# Fitting a nanobody around a tryptophan on a DUF2384 protein

A tryptophan near the C-terminus was the landmark of this site on the target, a bacterial DUF2384 domain-containing protein. The binder was a 122-residue nanobody, numbered here sequentially along its chain rather than by an antibody scheme. All structures and binding effects came from computation, not experiment.

Target: MATLAPEAADRGAVLTAAVARIADLWQWNNGRLGQVLGLSPATVSRLRHGQARLDPASKSFEAGQFLLRLFRSLDALLGSDDDAARRWLEADNLDLGGKPIDHVGTMRGLMGLCDYVDAWRARV

Starting nanobody: QVQLQESGGGLVQAGGSLRLSCAASGSIESMLASGWYRQAPGKEREFVATITARGKTNYADSVKGRFTISRDNAKNTVYLQMNSLKPEDTAVYYCAVLALYSSRRGRFRSYWGQGTQVTVSS

The predicted pose of the binder on its target:
Amino acid sequence: MATLAPEAADRGAVLTAAVARIADLWQWNNGRLGQVLGLSPATVSRLRHGQARLDPASKSFEAGQFLLRLFRSLDALLGSDDDAARRWLEADNLDLGGKPIDHVGTMRGLMGLCDYVDAWRARV
Amino acid sequence: QVQLQESGGGLVQAGGSLRLSCAASGSIESMLASGWYRQAPGKEREFVATITARGKTNYADSVKGRFTISRDNAKNTVYLQMNSLKPEDTAVYYCAVLALYSSRRGRFRSYWGQGTQVTVSS
Repeated sequence: MATLAPEAADRGAVLTAAVARIADLWQWNNGRLGQVLGLSPATVSRLRHGQARLDPASKSFEAGQFLLRLFRSLDALLGSDDDAARRWLEADNLDLGGKPIDHVGTMRGLMGLCDYVDAWRARV
Repeated sequence: QVQLQESGGGLVQAGGSLRLSCAASGSIESMLASGWYRQAPGKEREFVATITARGKTNYADSVKGRFTISRDNAKNTVYLQMNSLKPEDTAVYYCAVLALYSSRRGRFRSYWGQGTQVTVSS
């Protein structure tokens, strides 16, 4: 195998692979992932095909980190049931005043989703 | 709407057992996640246990090995089997569910029961 474990300098590649995998599991198109990362669908396509990586100094990288946190929290809450995760994201949620998926396009919205899901695991 | 009814609380001697039940009724289609929380006098409400629709469980460290959470999807009911009870387990126990409450409207909401008292005497 010519591919090595991620080096410290390859943290961009590691997060890129993670967010690409999340988009696959949640059946997101490049437009939706781009909305979260603040990137064009063309750039997202290159990220998902291993032709580009997130720059660790960028806001897109920060958004990717919160997306990964949301995925981990939701996966833990739902027992790795990706169908349930997709349904939760796409259905109206009266606690949130709308669909969770409509909140992923801003950093504040994404952080709010993380807080909502994390509260179920720690406290009410 | 959806209503939760806890039952099974009561007074028990230290070392004893109780089984709590939480029945969800109303326009509930499915319980995506369910859990038990407790609140002792003068303290904040704390996490006890959760169970997912697929049966994955999580427990607070203070109850691991003594408490078992389970669910019956056909009855929309969640259970908490509490063994080896200690006086520090004394609290009001609340059931909570994250549920799809309207089968054709596709809306999620968290719901909370009124609580059931568990008192463990030394």

That tryptophan, target Trp120, initially met the binder's framework Tyr37 and its CDR3 residues Ala96, Leu98 and Ser110. CDR3 also ran along the target loop from Ala91 to Asp95, while CDR1 and CDR2 covered the stretch from target Leu77 to Trp88. Each design was built on the best design so far and compared with it.

## The hydrophobic patch and the CDR3 loop

The first design carried Ala33Leu in CDR1, and predicted binding was greatly enhanced. Alanine had touched only target Leu77, whereas leucine reached Trp120 as well. The longer side chain probably filled a space between the two, burying nonpolar surface without bringing in a polar group that needed a partner. Leu33 was carried forward.

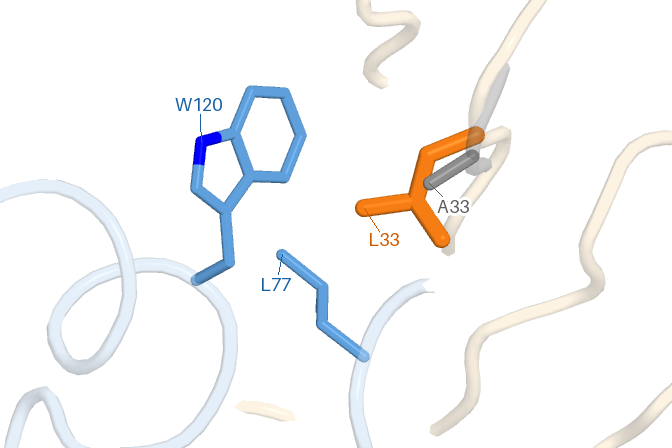
Ala33Leu beside target Leu77 and Trp120, with the old side chain in gray, the new one in orange and target residues in blue. Each close-up shows one of several predicted models, with close polar atoms joined by dashes; the discussion ignores those that don't recur across predictions.

Arg107Lys, in CDR3, made no real difference to modelled complex formation. Arginine had rested against target Asp92 and Leu94 and formed a salt bridge with the aspartate. Lysine kept only the packing against Asp92, which suggested that the bridge contributed little. The mutation was not kept.

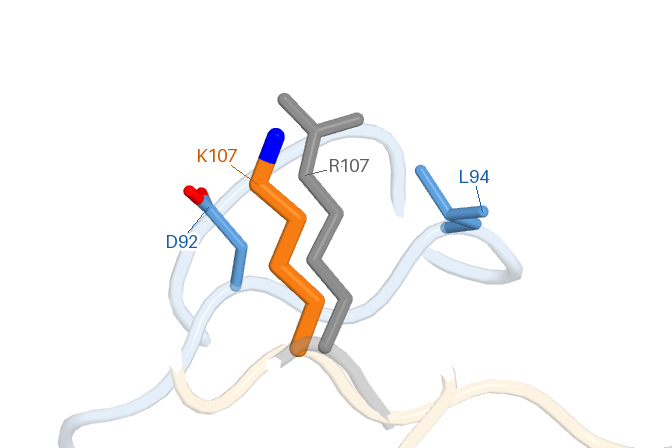
Arg107Lys with target Asp92 and Leu94.

With Leu33Val + Arg109Phe applied, binding was predicted to be reduced. Valine still touched target Leu77 but fell short of Trp120, while the phenylalanine in CDR3 kept arginine's contact with target Leu94 and added Asp95. Losing the reach to the tryptophan was the likely cost, consistent with the alanine result, although a nonpolar ring beside an aspartate may also have hurt. Both were dropped.

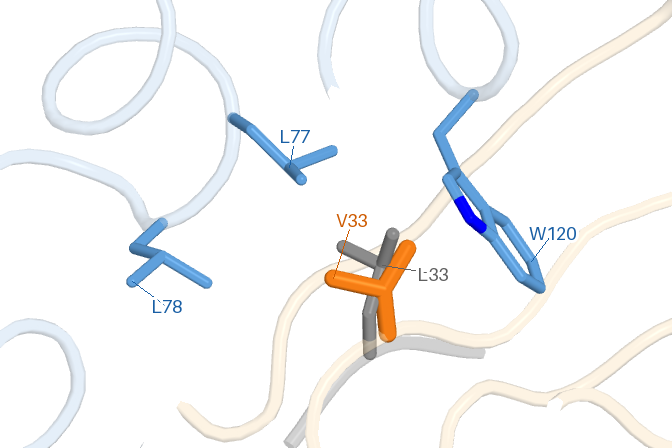
Leu33Val with target Leu77, Leu78 and Trp120.

With Arg107Ser, computed affinity stayed about where it was. Serine lay against target Asp92 and Leu94 as arginine had, but without the salt bridge. Apparently neither length nor charge was needed here, perhaps because water competes well for exposed ion pairs. The best design so far retained arginine.

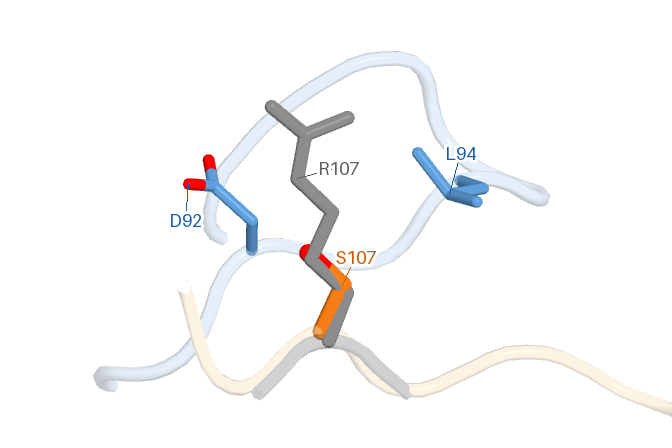
Arg107Ser next to target Asp92 and Leu94.

Following Leu98Thr in CDR3, predicted affinity decreased sharply. Leucine had leaned on target Trp120, but the threonine variant could not be placed reliably on the target, so its contacts were unknown. A shorter, more polar side chain plausibly made a poor replacement against the indole ring. Leu98 stayed.

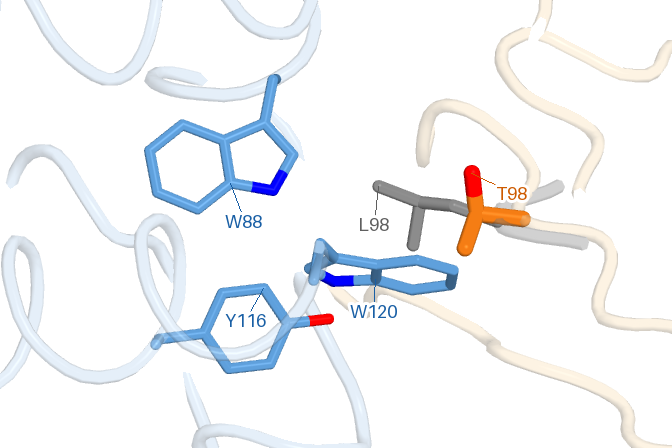
Leu98Thr, overlaid on the earlier design's pose, with target Trp88, Tyr116 and Trp120.

## CDR2, CDR3 and the target's acidic loops

Introduced together, Arg54Lys + Arg109His improved predicted binding. In CDR2, Arg54 had formed salt bridges with target Asp81 and Asp83, and lysine held on to Asp81 alone. In CDR3, histidine preserved the contact with target Leu94 and added a hydrogen bond to Asp95. Elsewhere, the binder's framework Glu46 gained a salt bridge with target Arg123.

Histidine may have suited this spot because its compact ring can rest on a leucine while donating a hydrogen bond to a carboxylate. Neither mutation was tested alone, however, so the credit belonged to the pair, and both were carried forward.

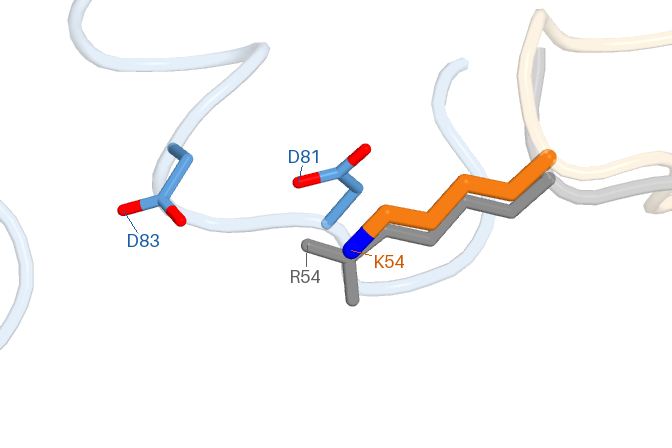
Arg54Lys with target Asp81 and Asp83.

The next design examined Lys56Val in CDR2, and modelled binding was essentially unaffected. Either residue sat against target Gly79. Glycine offers no side chain to pair with, which may explain why the charge was dispensable. Lysine was retained.

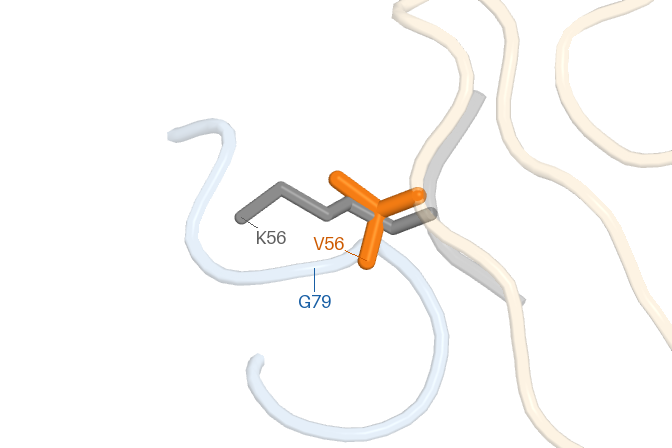
Lys56Val beside target Gly79.

For Leu98Gly + Gly106Tyr, both in CDR3, the computed consequence was a loss of binding. Glycine at position 98 hardly reached target Trp120. At position 106, where glycine had only grazed target Ala91, tyrosine lay against Arg87 and Ala91 and made a backbone hydrogen bond with Asp92. Meanwhile, binder Arg107 lost its contact with target Asp92, and binder Phe108 lost target Ala91. The new contacts seemingly could not repay these losses and the missing leucine, and the pair was discarded.

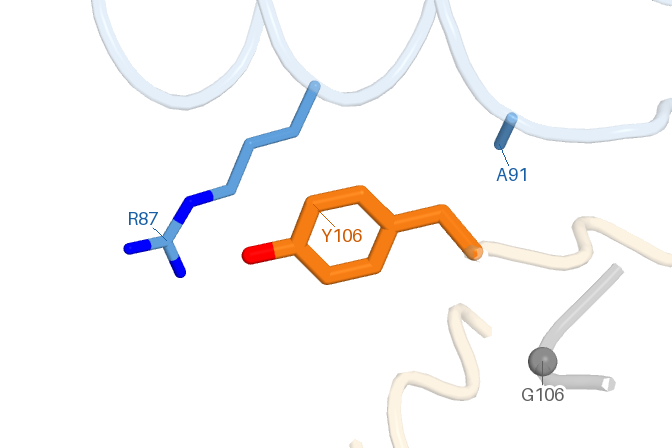
Gly106Tyr with target Arg87 and Ala91, the old binder overlaid on the new pose.

With Thr52Ser + Ser110Thr applied, binding was expected to be enhanced. The mutated residues' own contacts did not explain why. Position 52 in CDR2 still touched target Leu78, and position 110 in CDR3 still hydrogen-bonded to target Asp95 through both backbone and side chain while resting on Trp120.

The visible gains were in neighboring CDR2 residues: binder Lys56 reached target Leu78, and binder Asn58 hydrogen-bonded to the backbone of target Ala76. Removing a methyl group at 52 may have let CDR2 settle closer, or adding one at 110 may have improved the fit against the tryptophan. Both mutations joined the best design so far.

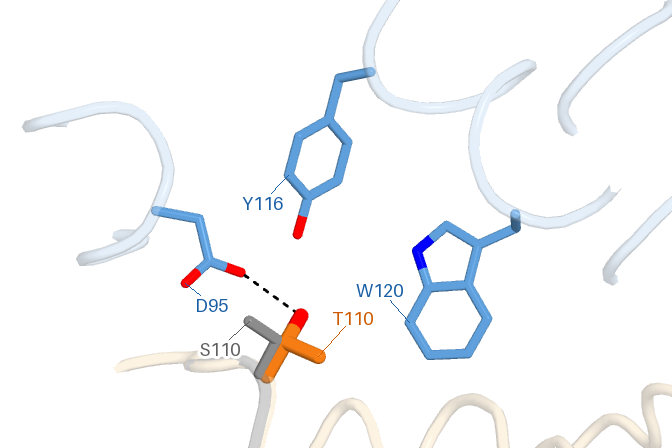
Ser110Thr with target Asp95, Tyr116 and Trp120.

## The helical face and its rim

With Ser30Glu + Leu33Tyr in CDR1, predicted affinity fell. Glutamate turned serine's hydrogen bond with target Arg87 into a salt bridge. Tyrosine kept leucine's contacts with target Leu77 and Trp120, added Leu78 and hydrogen-bonded to Trp120, but binder Phe108 came away from target Trp88. The bulky ring may have disturbed the surrounding packing even as it made contacts of its own. Neither mutation was kept.

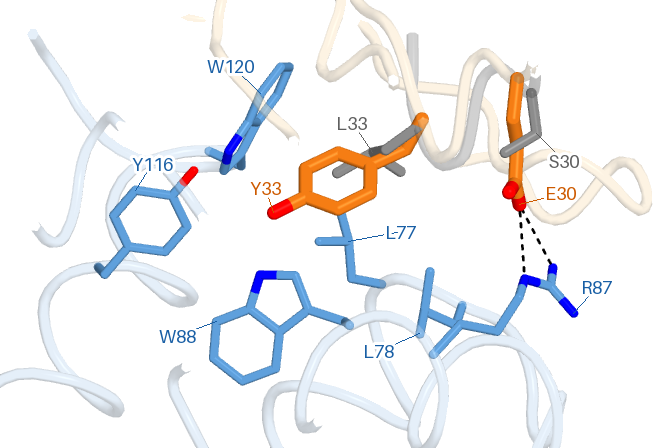
Ser30Glu + Leu33Tyr among target Leu77, Leu78, Arg87, Trp88 and Trp120.

After Arg107Thr, computed affinity was maintained relative to the best design so far. Arginine by then had no salt bridge, and threonine reproduced its contacts with target Asp92 and Leu94. This matched the tolerance seen with lysine and serine, and arginine remained in place.

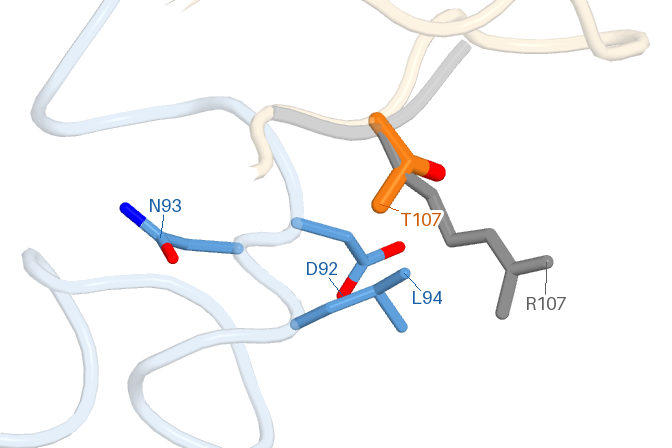
Arg107Thr along target Asp92, Asn93 and Leu94.

Leu33Tyr + Leu98Arg was a major setback for predicted binding. The nanobody adopted a different pose, in which position 33, previously against target Leu77 and Trp120, had no consistent partner. Arg98 touched Trp120 as leucine had and also hydrogen-bonded to the backbone of target Trp120 and Ala122. The original arrangement probably could not accommodate a larger ring and a long charged chain together. The design was set aside.

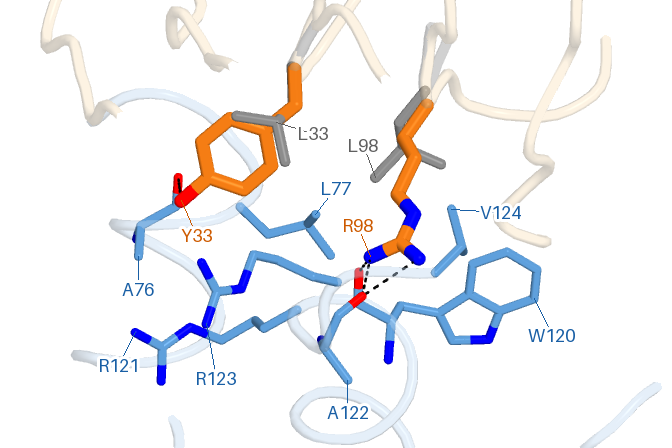
Leu33Tyr + Leu98Arg with target Leu77 and Trp120 through Val124, the old binder overlaid on the new pose.

Val97Tyr in CDR3 was examined next, and it left computed binding about the same. Both side chains only brushed target Trp120, so the added ring presumably pointed away from the interface. Valine stayed.

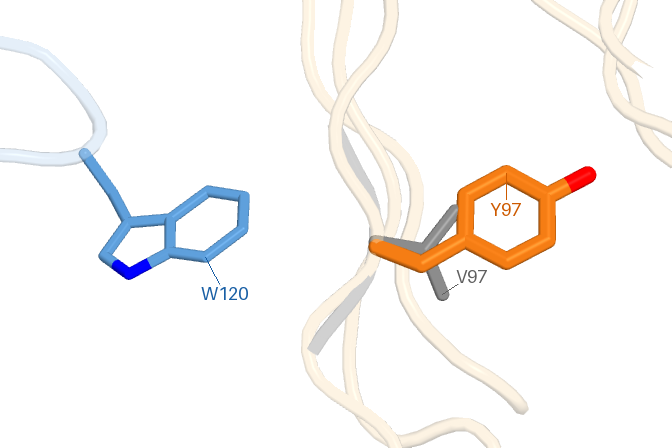
Val97Tyr near target Trp120.

Leu33Ile + Phe108Arg brought a loss in modelled complex formation. Isoleucine retained target Leu77 and Trp120 and added Leu78. The larger change was at binder position 108, where phenylalanine had nestled against target Trp88, Ala91 and Asn93 and paired its backbone with Asp92 and Leu94. Arginine merely skimmed target Leu94 and Asp95.

The rest of CDR3 shifted too. Binder Arg107 traded its packing on target Asp92 and Leu94 for a backbone hydrogen bond with Leu94, and binder His109 lost that leucine. Binder Leu98 and Leu100 picked up target Tyr116 and Arg87, respectively. The phenyl ring had probably anchored the loop, though isoleucine could have shared the blame. Both mutations were dropped.

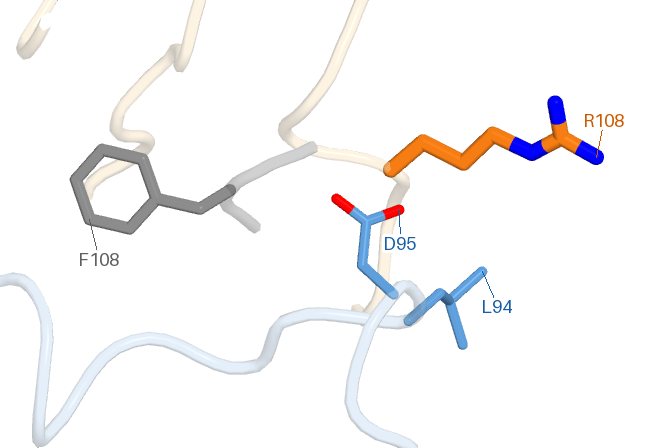
Phe108Arg with target Leu94 and Asp95, the old binder overlaid on the new pose.

With Ser30Asp applied, binding was predicted to hold steady. A salt bridge to target Arg87 replaced serine's hydrogen bond, and the cost of stripping water from the charges may have cancelled the added attraction. Serine was retained.

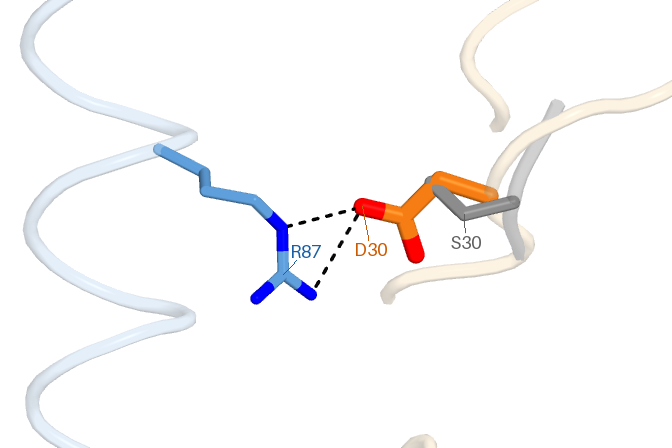
Ser30Asp beside target Arg87.

With Leu33Phe + Gly35Ala in CDR1, modelled affinity fell. Phenylalanine touched target Leu77 and Trp120 just as leucine had, and alanine pressed against Trp120 where glycine had scarcely reached it. No lost contact explained the decline, but the combined bulk may have crowded the tryptophan. The pair was not carried forward.

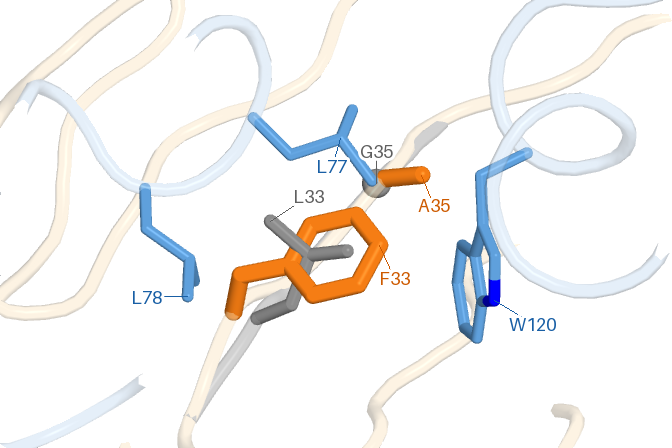
Leu33Phe + Gly35Ala with target Leu77, Leu78 and Trp120.

Following Ser52Asn + Leu100Phe, predicted affinity decreased. Asparagine kept serine's contact with target Leu78 and added a hydrogen bond to its backbone, but binder Lys56 lost its hold on that leucine. In CDR3, Leu100 had only grazed target Ala91, whereas phenylalanine covered both Ala91 and Arg87. Target Arg87 also gained a salt bridge with binder Glu29 and a contact with binder Phe108. These mostly added contacts did not account for the result, though a poorer seating of CDR2 was one possibility. Neither mutation was adopted.

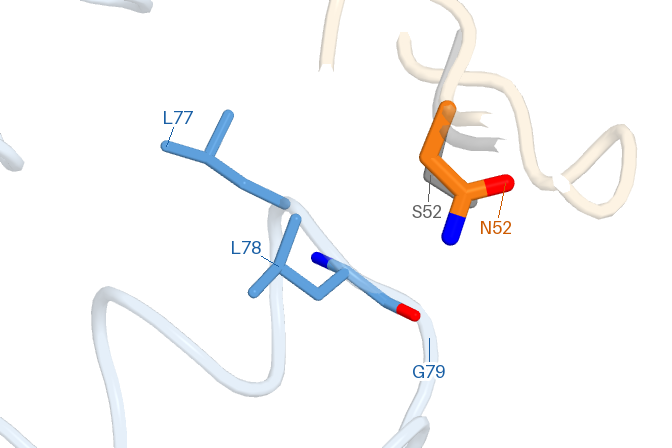
Ser52Asn with target Leu77, Leu78 and Gly79.

## The whole interface

The best design overall carried Ala33Leu + Thr52Ser + Arg54Lys + Arg109His + Ser110Thr. It was predicted to bind far better than the starting nanobody, and its interface was modelled with confidence.

Final nanobody: QVQLQESGGGLVQAGGSLRLSCAASGSIESMLLSGWYRQAPGKEREFVATISAKGKTNYADSVKGRFTISRDNAKNTVYLQMNSLKPEDTAVYYCAVLALYSSRRGRFHTYWGQGTQVTVSS

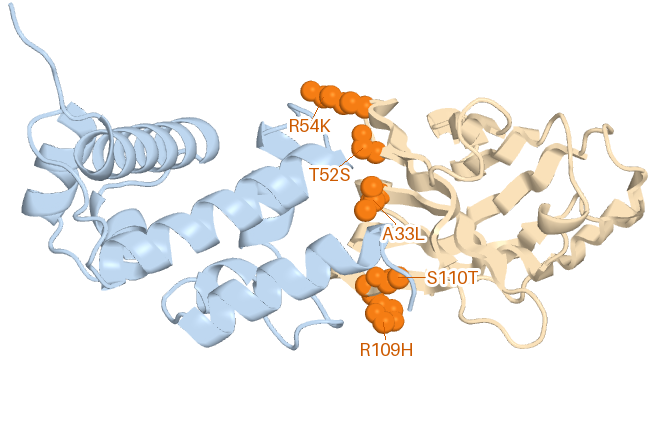
The final complex, with the target in pale blue, the binder in pale orange and the side chains that differ from the start as orange spheres.

The predictions favored medium-sized aliphatic side chains around target Trp120: a leucine at binder position 33 spanning to target Leu77, and another at position 98. These were the clearest preferences, since single mutations supported both. Along the target's Ala91 to Asp95 loop, they favored binder Phe108 with its backbone pairing, plus His109 and Thr110 as hydrogen-bond partners for target Asp95. In CDR2, they favored a small Ser52 against target Leu78 and Lys54 against target Asp81. The evidence for those loop and CDR2 choices came only from paired mutations.

The predictions argued against shortening either leucine. They also disfavored designs with an aromatic residue at binder position 33 or an arginine at 98 or 108, although each came with a second mutation. Binder positions 56, 97 and 107 tolerated the substitutions tried, and adding a salt bridge at 30 or removing one at 107 changed little by itself. In these models, the target rewarded a close, uncrowded hydrophobic fit around its tryptophan more than extra charge pairs at the rim.